The target was the P/Homo B domain of the extracellular basic protease from Dichelobacter nodosus.

Target sequence: AQPRPPVNQPINSGNKVYRSDRRVAIRDLRSVTSGIRVNDQARVGSANITLTLDIRYGDRSQLAVELIAPSGRVYPIYHDGKRQPNIVGPATFSVKNERLQGTWTLKVTDKARGVTGSIDSWSLTF

Starting antibody Fv, numbered sequentially along each chain: VH: QVQLQESGPGLVKPSQTLSLTCSFSGFSLSNPLIDVGWIRQPSGKGLEWLAHISSIDLKVYNPSLKSRLTISKDTSKNQVSLKITSVTAADTAVYFCARENVQQDAYDSWGQGTLVTVSS VL: DIQMTQSTSSLSASVGDRVTITCRASQSISEYLNWYQQKPGKAVKLLIYWASTLQSGVPSRFSGSGSGTDYTLTISSLQQEDFATYFCQQDLSLPLTFGQGTKLEIK

Computed backbone of the complex, before any changes:
């Protein structure tokens, strides 16, 4: 039968989650990246995106965190100066007229020496 | 196509400041995945990493030359500069600029180098 | 600082030979290891990054392997254009450091 959107259609009730569980070490005074390939979204469009991070690090004030769209456009995520451990949990943001299909790149830059850590996992939810 | 071109003075007298410029084409220094580094090679010798500058303007120097080095970036001119103060004959070398692709953790494009001779 | 040692400074070989160049780090570098090719008057060329990943545009006769402290570059069938100096470089920690180079010469 023709697909139709019923009131209780399951595919309308969930967001698509794209995840990386590959651990990436954060190196002093360097940038590190982790990529997620997104294949089943519109090629170009608008979306509300939830970025969920699990970054383990002793002093997050030393980190800059950026999300880079397939277009190369940069979305700054974290640049605050708080001397607290780790960056864990979701952040939601909106994009418009953006290339949604392709590789999304998380970039973490360690601005100081001494403290080490890792990107343990991250995900995008569309 | 990606190209890097070093420009320097050729000859510098001891105790003066050596100034180098790297000009880029085929990519932009505003690209968030690109860092720029400087590497030198004295005649018949190995490569020595000097400095790099990140897309967010984080500047890092080889500690063996740290107090003498200054790296800077002019994104509007698509150029990166390196200065070395108080030069001696030991600073005579071919100087390379190179593009670091932060997704590869490697210098994926290099200039052809510019010779700088320090001589009285 | 992490010291990189290429125990062979010069190596003679003939076209068609299989050639292996070795590189040792003073401590584990977790496969943050790059290989470069240098010819006189030419820009340095990246061959291999992350110990074993072939750079785009580099012929498949080049390969890299290793882990921990010990790494190798292999050229499976040497071509005329492969006579050059080869450098390894560690990218784990600053300062970035290079091996002293291995010059591959025609026999």
């Amino acid at each position: 039968a023709q697909p139709r959107p019923p009131v209780n259609q399951p595919i309308n009730s969930g967001n698509k989650v794209y995840r990386s569980d590959r651990r990436v070490a954060i190196r002093d005074l360097r940038s590190v990246t982790s990529g997620i390939r997104v294949n089943d979204q519109a090629r170009v469009g608008s979306a509300n995106i939830t970025l969920t991070l699990d970054i383990r690090y002793g002093d997050r004030s030393q980190l800059a965190v950026e999300l880079i769209a397939p277009s190369g456009r940069v979305y700054p995520i974290y640049h605050d100066g708080k001397r607290q451990p780790n960056i864990v949990g979701p952040a939601t943001f909106s994009v418009k007229n953006e290339r949604l299909q392709g590789t999304w790149t998380l970039k973490v830059t360690d601005k100081a020496r001494g403290v080490t850590g890792s990107i343990d996992s991250w995900s995008l939810t569309f | 196509q990606v190209q890097l071109q070093e420009s320097g003075p050729g000859l510098v007298k001891p105790s003066q400041t050596l100034s180098l410029t790297c000009s880029f084409s085929g990519f932009s220094l505003s690209n968030p995945l690109i860092d720029v580094g400087w590497i030198r090679q004295p005649s018949g010798k190995g490569l020595e990493w000097l400095a790099h500058i990140s897309s967010i303007d984080l500047k890092v120097y080889n500690p063996s030359l740290k107090s003498r080095l200054t790296i800077s970036k002019d994104t509007s001119k698509n150029q990166v500069s390196l200065k070395i103060t108080s030069v001696t004959a030991a600073d005579t070398a071919v100087y390379f600029c190179a593009r670091e692709n932060v997704q590869q953790d490697a210098y994926d494009s290099w200039g052809q180098g510019t010779l700088v001779t320090v001589s009285s | 600082d992490i010291q990189m040692t290429q125990s062979t400074s010069s190596l003679s070989a003939s076209v068609g030979d299989r050639v292996t160049i070795t590189c040792r780090a003073s401590q584990s570098i977790s496969e943050y290891l790059n290989w470069y090719q240098q010819k006189p008057g030419k820009a340095v060329k990246l061959l291999i990054y992350w110990a074993s990943t072939l750079q785009s545009g580099v012929p498949s006769r080049f390969s890299g392997s290793g882990s921990g402290t010990d790494y190798t570059l292999t050229i499976s069938s040497l071509q005329q254009e492969d006579f050059a100096t080869y450098f390894c470089q560690q990218d784990l920690s600053l300062p970035l450091t290079f091996g002293q180079g291995t010059k591959l010469e025609i026999k």

Every structure and binding outcome here was a prediction, with no experimental measurement behind it.

Swapping in VH V102D gave a far weaker predicted binder than the starting design, which remained the reference. In CDR-H3, Val102 had rested against target Ser31. Aspartate kept that contact and added a salt bridge to target Lys107, while several contacts elsewhere shifted. The new ion pair may not have repaid the cost of stripping water from a carboxylate.

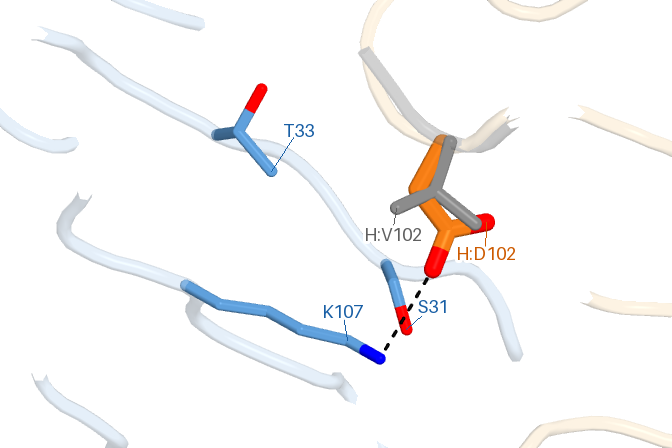
VH V102D, with the old side chain in gray, the new one in orange, and target Ser31, Thr33 and Lys107 in blue. In every panel, a dashed line is a polar contact in that particular model; the text follows the consensus of the predictions, so the two can differ.

With VH V60W, predicted binding deteriorated sharply against the reference. Val60 in CDR-H2 had touched target Leu29, whereas the mutant could not be placed reliably on the target. The indole was plausibly too bulky for that space.

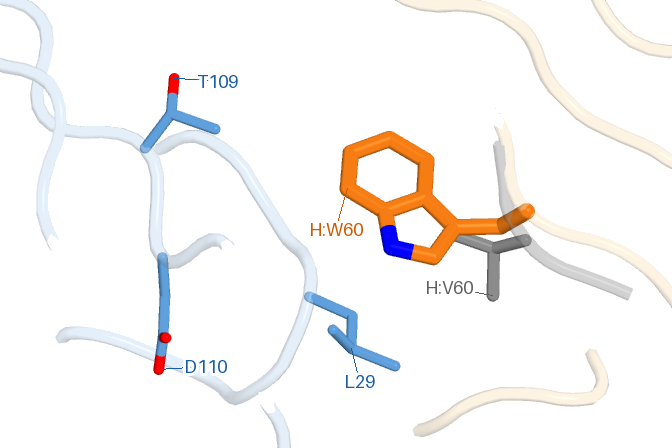
VH V60W beside target Leu29, Thr109 and Asp110.

Modelled binding with VH P32S, S55G and V60I worsened. In CDR-H1, Ser32 kept proline's backbone hydrogen bond to target Lys107 but lost its nonpolar contacts with Ile68 and Val74. In CDR-H2, Gly55 gave up serine's hydrogen bond to the same lysine, while Ile60 still met target Leu29. Either loss could have mattered, but their effects were not separated.

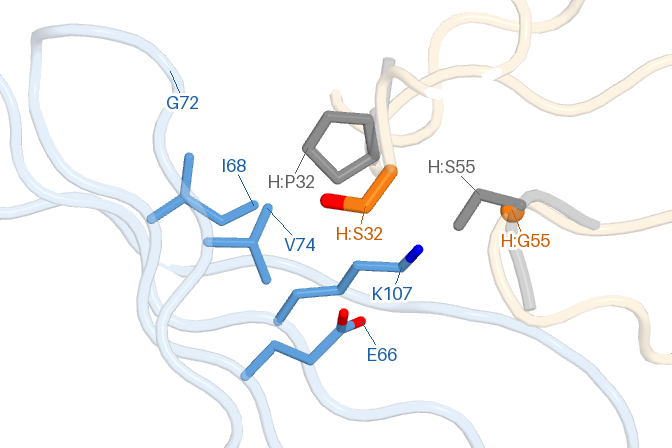
VH P32S and S55G near target Ile68, Val74 and Lys107.

The next mutant combined VH S55E and V60L with VL D91Y, and a large predicted impairment followed. Asp91 in CDR-L3 had held target Arg27 and Arg30 through salt bridges and backbone hydrogen bonds. Removing its charge was a plausible cause, but both VH substitutions also altered contact residues, and no dependable complex emerged to inspect.

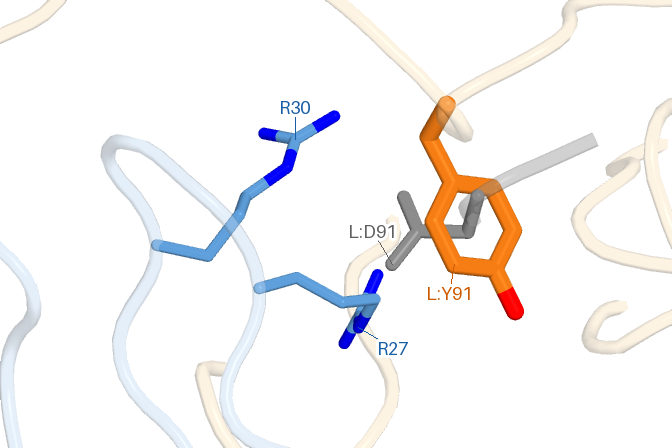
VL D91Y with target Arg27 and Arg30.

Carrying VH P32Y with VL Y32S and D91E, the binder was predicted to bind less well than the reference. VH Tyr32 touched target Glu66 and Val74, where proline had covered Ile68 and Val74. Target Arg27 lost its packing against VL Tyr32 in CDR-L1, and VL Glu91 formed a salt bridge only with Arg30. New contacts elsewhere, including some with target Pro3, apparently did not compensate.

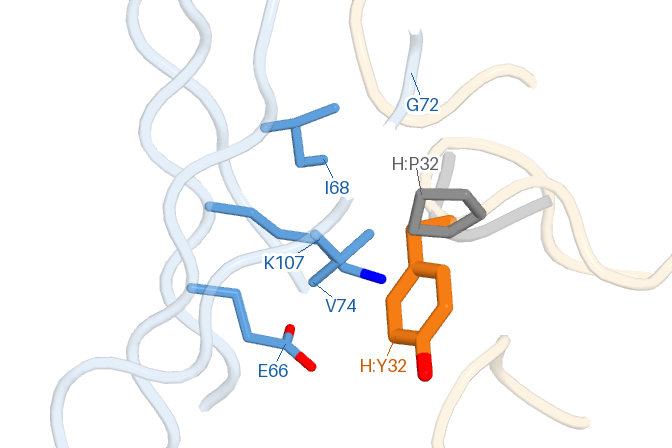
VH P32Y near target Glu66, Ile68, Val74 and Lys107.

Introducing VH S55W, L58Q and V102N left a much weaker binder in the prediction. Ser55 had hydrogen-bonded to target Lys107, Leu58 had lain against Leu29 and Lys111, and Val102 against Ser31. The mutant's placement was uncertain, so crowding by tryptophan and the loss of nonpolar packing remained only possible explanations.

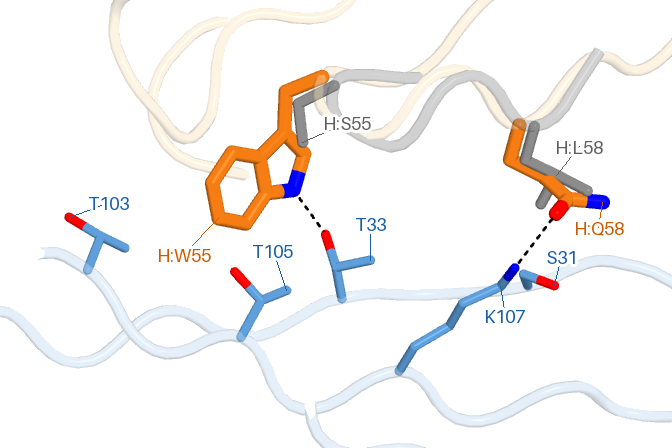
VH L58Q and S55W, with the old binder laid onto the new pose, near target Ser31, Thr33, Thr105 and Lys107.

With VH L33F plus VL E31G and L96F, predicted binding improved, and this mutant became the reference. VH Leu33 had contacted only target Ile68, whereas phenylalanine also reached Thr33 and Thr105. VL Leu96 had merely grazed target Arg30, but Phe96 packed against it, and VH Asp105 gained a salt bridge to that arginine. VL position 31 made no lasting contact in either form. The broad aromatic rings probably filled the interface better, though no substitution was tested alone.

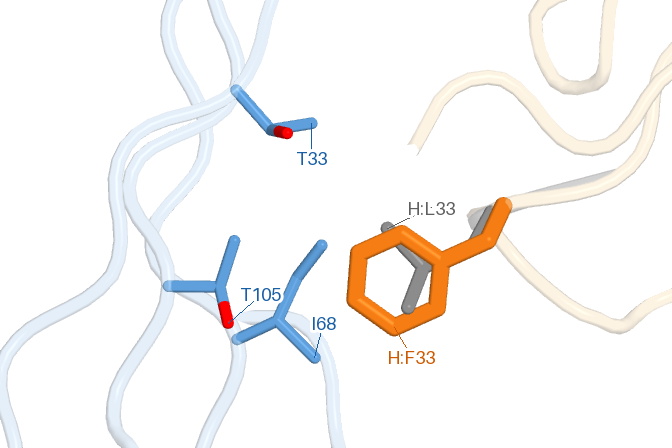
VH L33F with target Thr33, Ile68 and Thr105.

Computed binding with VH V60L plus VL D91N and F96L fell far below the new reference, and no trustworthy pose was found. Asparagine resembled VL Asp91 in shape but lacked the charge that had paired with target Arg27 and Arg30, while F96L removed the ring beside Arg30. A poorer arginine site seemed likely. However, both mutants that neutralized Asp91 also carried VH V60L, so crowding near target Leu29 could not be excluded.

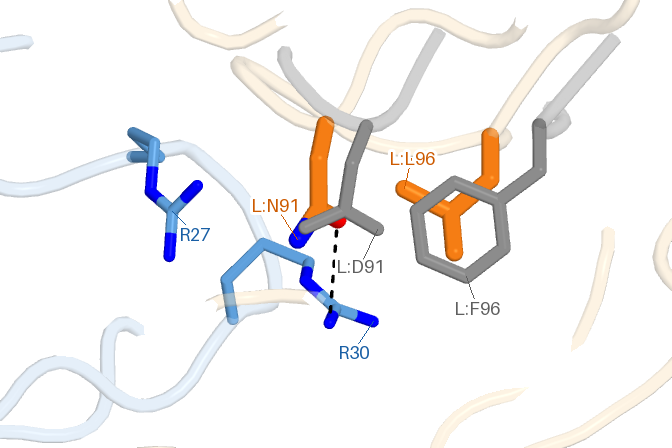
VL D91N and F96L beside target Arg27 and Arg30.

Another mutant received VH S55W and I56Y with VL Y32Q, and the predicted result was severe impairment. The original residues had contacted target Lys107, Thr109 and Arg27, respectively, and the new contacts could not be assigned with confidence. Both mutants containing S55W had fared badly, suggesting limited room there, although each carried other substitutions.

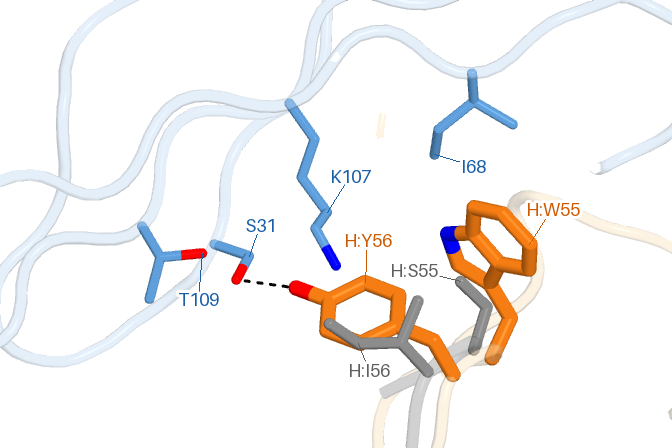
VH I56Y and S55W, with the old binder laid onto the new pose, near target Ser31, Ile68, Lys107 and Thr109.

Carrying VH P32Q alone, the binder was greatly impaired in modelled binding. Glutamine preserved the contacts with target Ile68, Val74 and Lys107 and added a hydrogen bond to the backbone of Gly72, so the contacts did not explain the result. Proline's ring may have held CDR-H1 in a useful shape, an idea consistent with the earlier serine and tyrosine mutants.

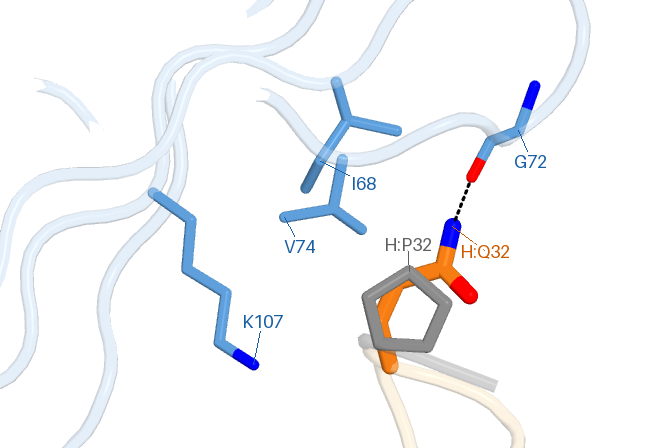
VH P32Q among target Ile68, Gly72, Val74 and Lys107.

Swapping in VH Y107F produced a slightly stronger predicted binder, which became the reference. Neither residue at this CDR-H3 position made a persistent contact with the target, so any benefit from removing the hydroxyl was presumably indirect.

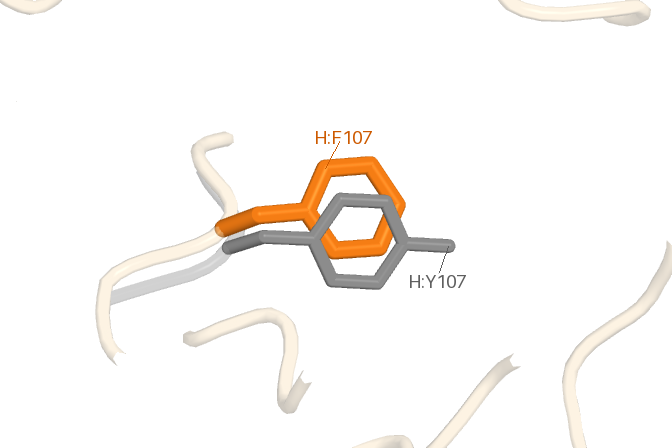
VH Y107F, with no target residue close enough to be drawn.

With VL S30G, predicted binding held about level with the reference, which was retained. Ser30 in CDR-L1 had made no stable contact, and glycine only brushed target Ala1, Gln2 and Pro3. VH Val102 and Gln103 gained backbone hydrogen bonds to target Arg4, but these contacts near the chain's end seemed to add little.

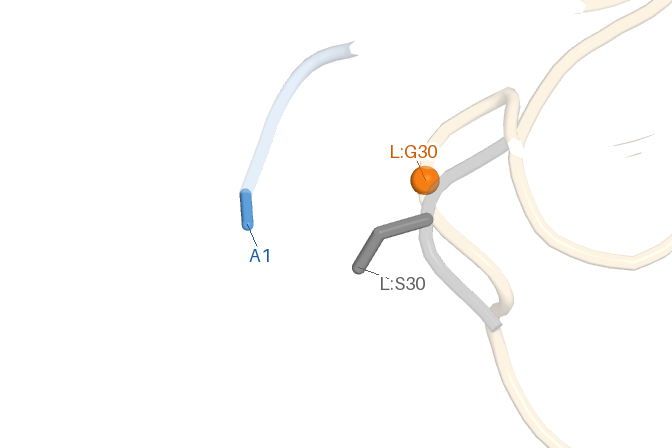
VL S30G near target Ala1.

Expected binding with VH N101L and Q104L plus VL S30G improved slightly, making this mutant the reference. None of these positions engaged the target steadily before or after. Since S30G alone had been neutral, the CDR-H3 leucines were the likelier contributors, perhaps through the loop's conformation.

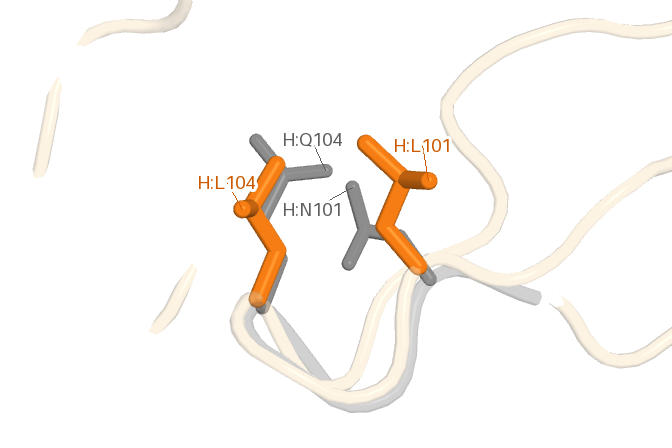
VH N101L and Q104L, with no target residue near enough to show.

The binder was then changed by VH Q103H with VL Y32W and F96M, and a large loss of predicted binding followed. VH His103 kept the contact with target Thr33, as VL Trp32 did with Arg27. VL Met96, however, scarcely reached target Arg30, which also lost its salt bridge to VH Asp105. This suggested that the phenylalanine ring had helped position the arginine, though the other substitutions may have shared the blame.

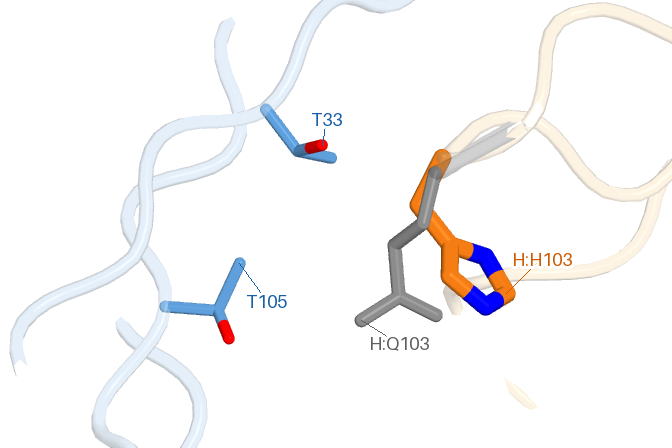
VH Q103H beside target Thr33 and Thr105.

The best design overall carried VH L33F, N101L, Q104L and Y107F with VL S30G, E31G and L96F. It was predicted to bind far better than the starting design, with a confidently modelled interface.

Final sequence: VH: QVQLQESGPGLVKPSQTLSLTCSFSGFSLSNPFIDVGWIRQPSGKGLEWLAHISSIDLKVYNPSLKSRLTISKDTSKNQVSLKITSVTAADTAVYFCARELVQLDAFDSWGQGTLVTVSS VL: DIQMTQSTSSLSASVGDRVTITCRASQSIGGYLNWYQQKPGKAVKLLIYWASTLQSGVPSRFSGSGSGTDYTLTISSLQQEDFATYFCQQDLSLPFTFGQGTKLEIK

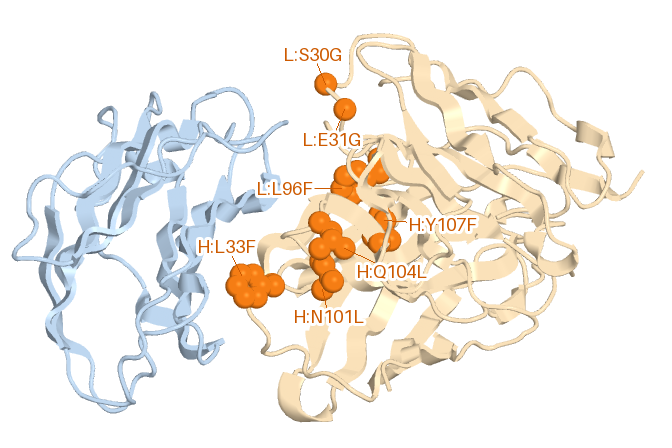
The whole final complex, with the target in pale blue, the binder in pale orange, and side chains that differ from the start as orange spheres.

Taken together, the predictions favored surrounding target Arg27 and Arg30 with acidic and aromatic side chains. VH Glu100, VH Asp105 and VL Asp91 supplied the negative charge, while VL Tyr32 and Phe96 supplied flat faces for packing. On the target's strands around Ile68, they favored proline at VH 32 and phenylalanine at VH 33, with a small hydrogen-bonding serine at VH 55 facing Lys107. Aliphatic residues at VH 56, 58, 60 and 102 and VL 94 covered the patch formed by target Leu29, Ser31, Thr109 and Lys111.

The clearest substitutions to avoid, each predicted to be harmful alone, were VH P32Q, V60W and V102D, even though the glutamine and aspartate gained polar contacts. Combined mutants argued more tentatively against bulk at VH 55 and against replacing VL Asp91 or Phe96. With the contact residues preserved, more hydrophobic side chains at noncontacting CDR-H3 positions brought only slight predicted gains.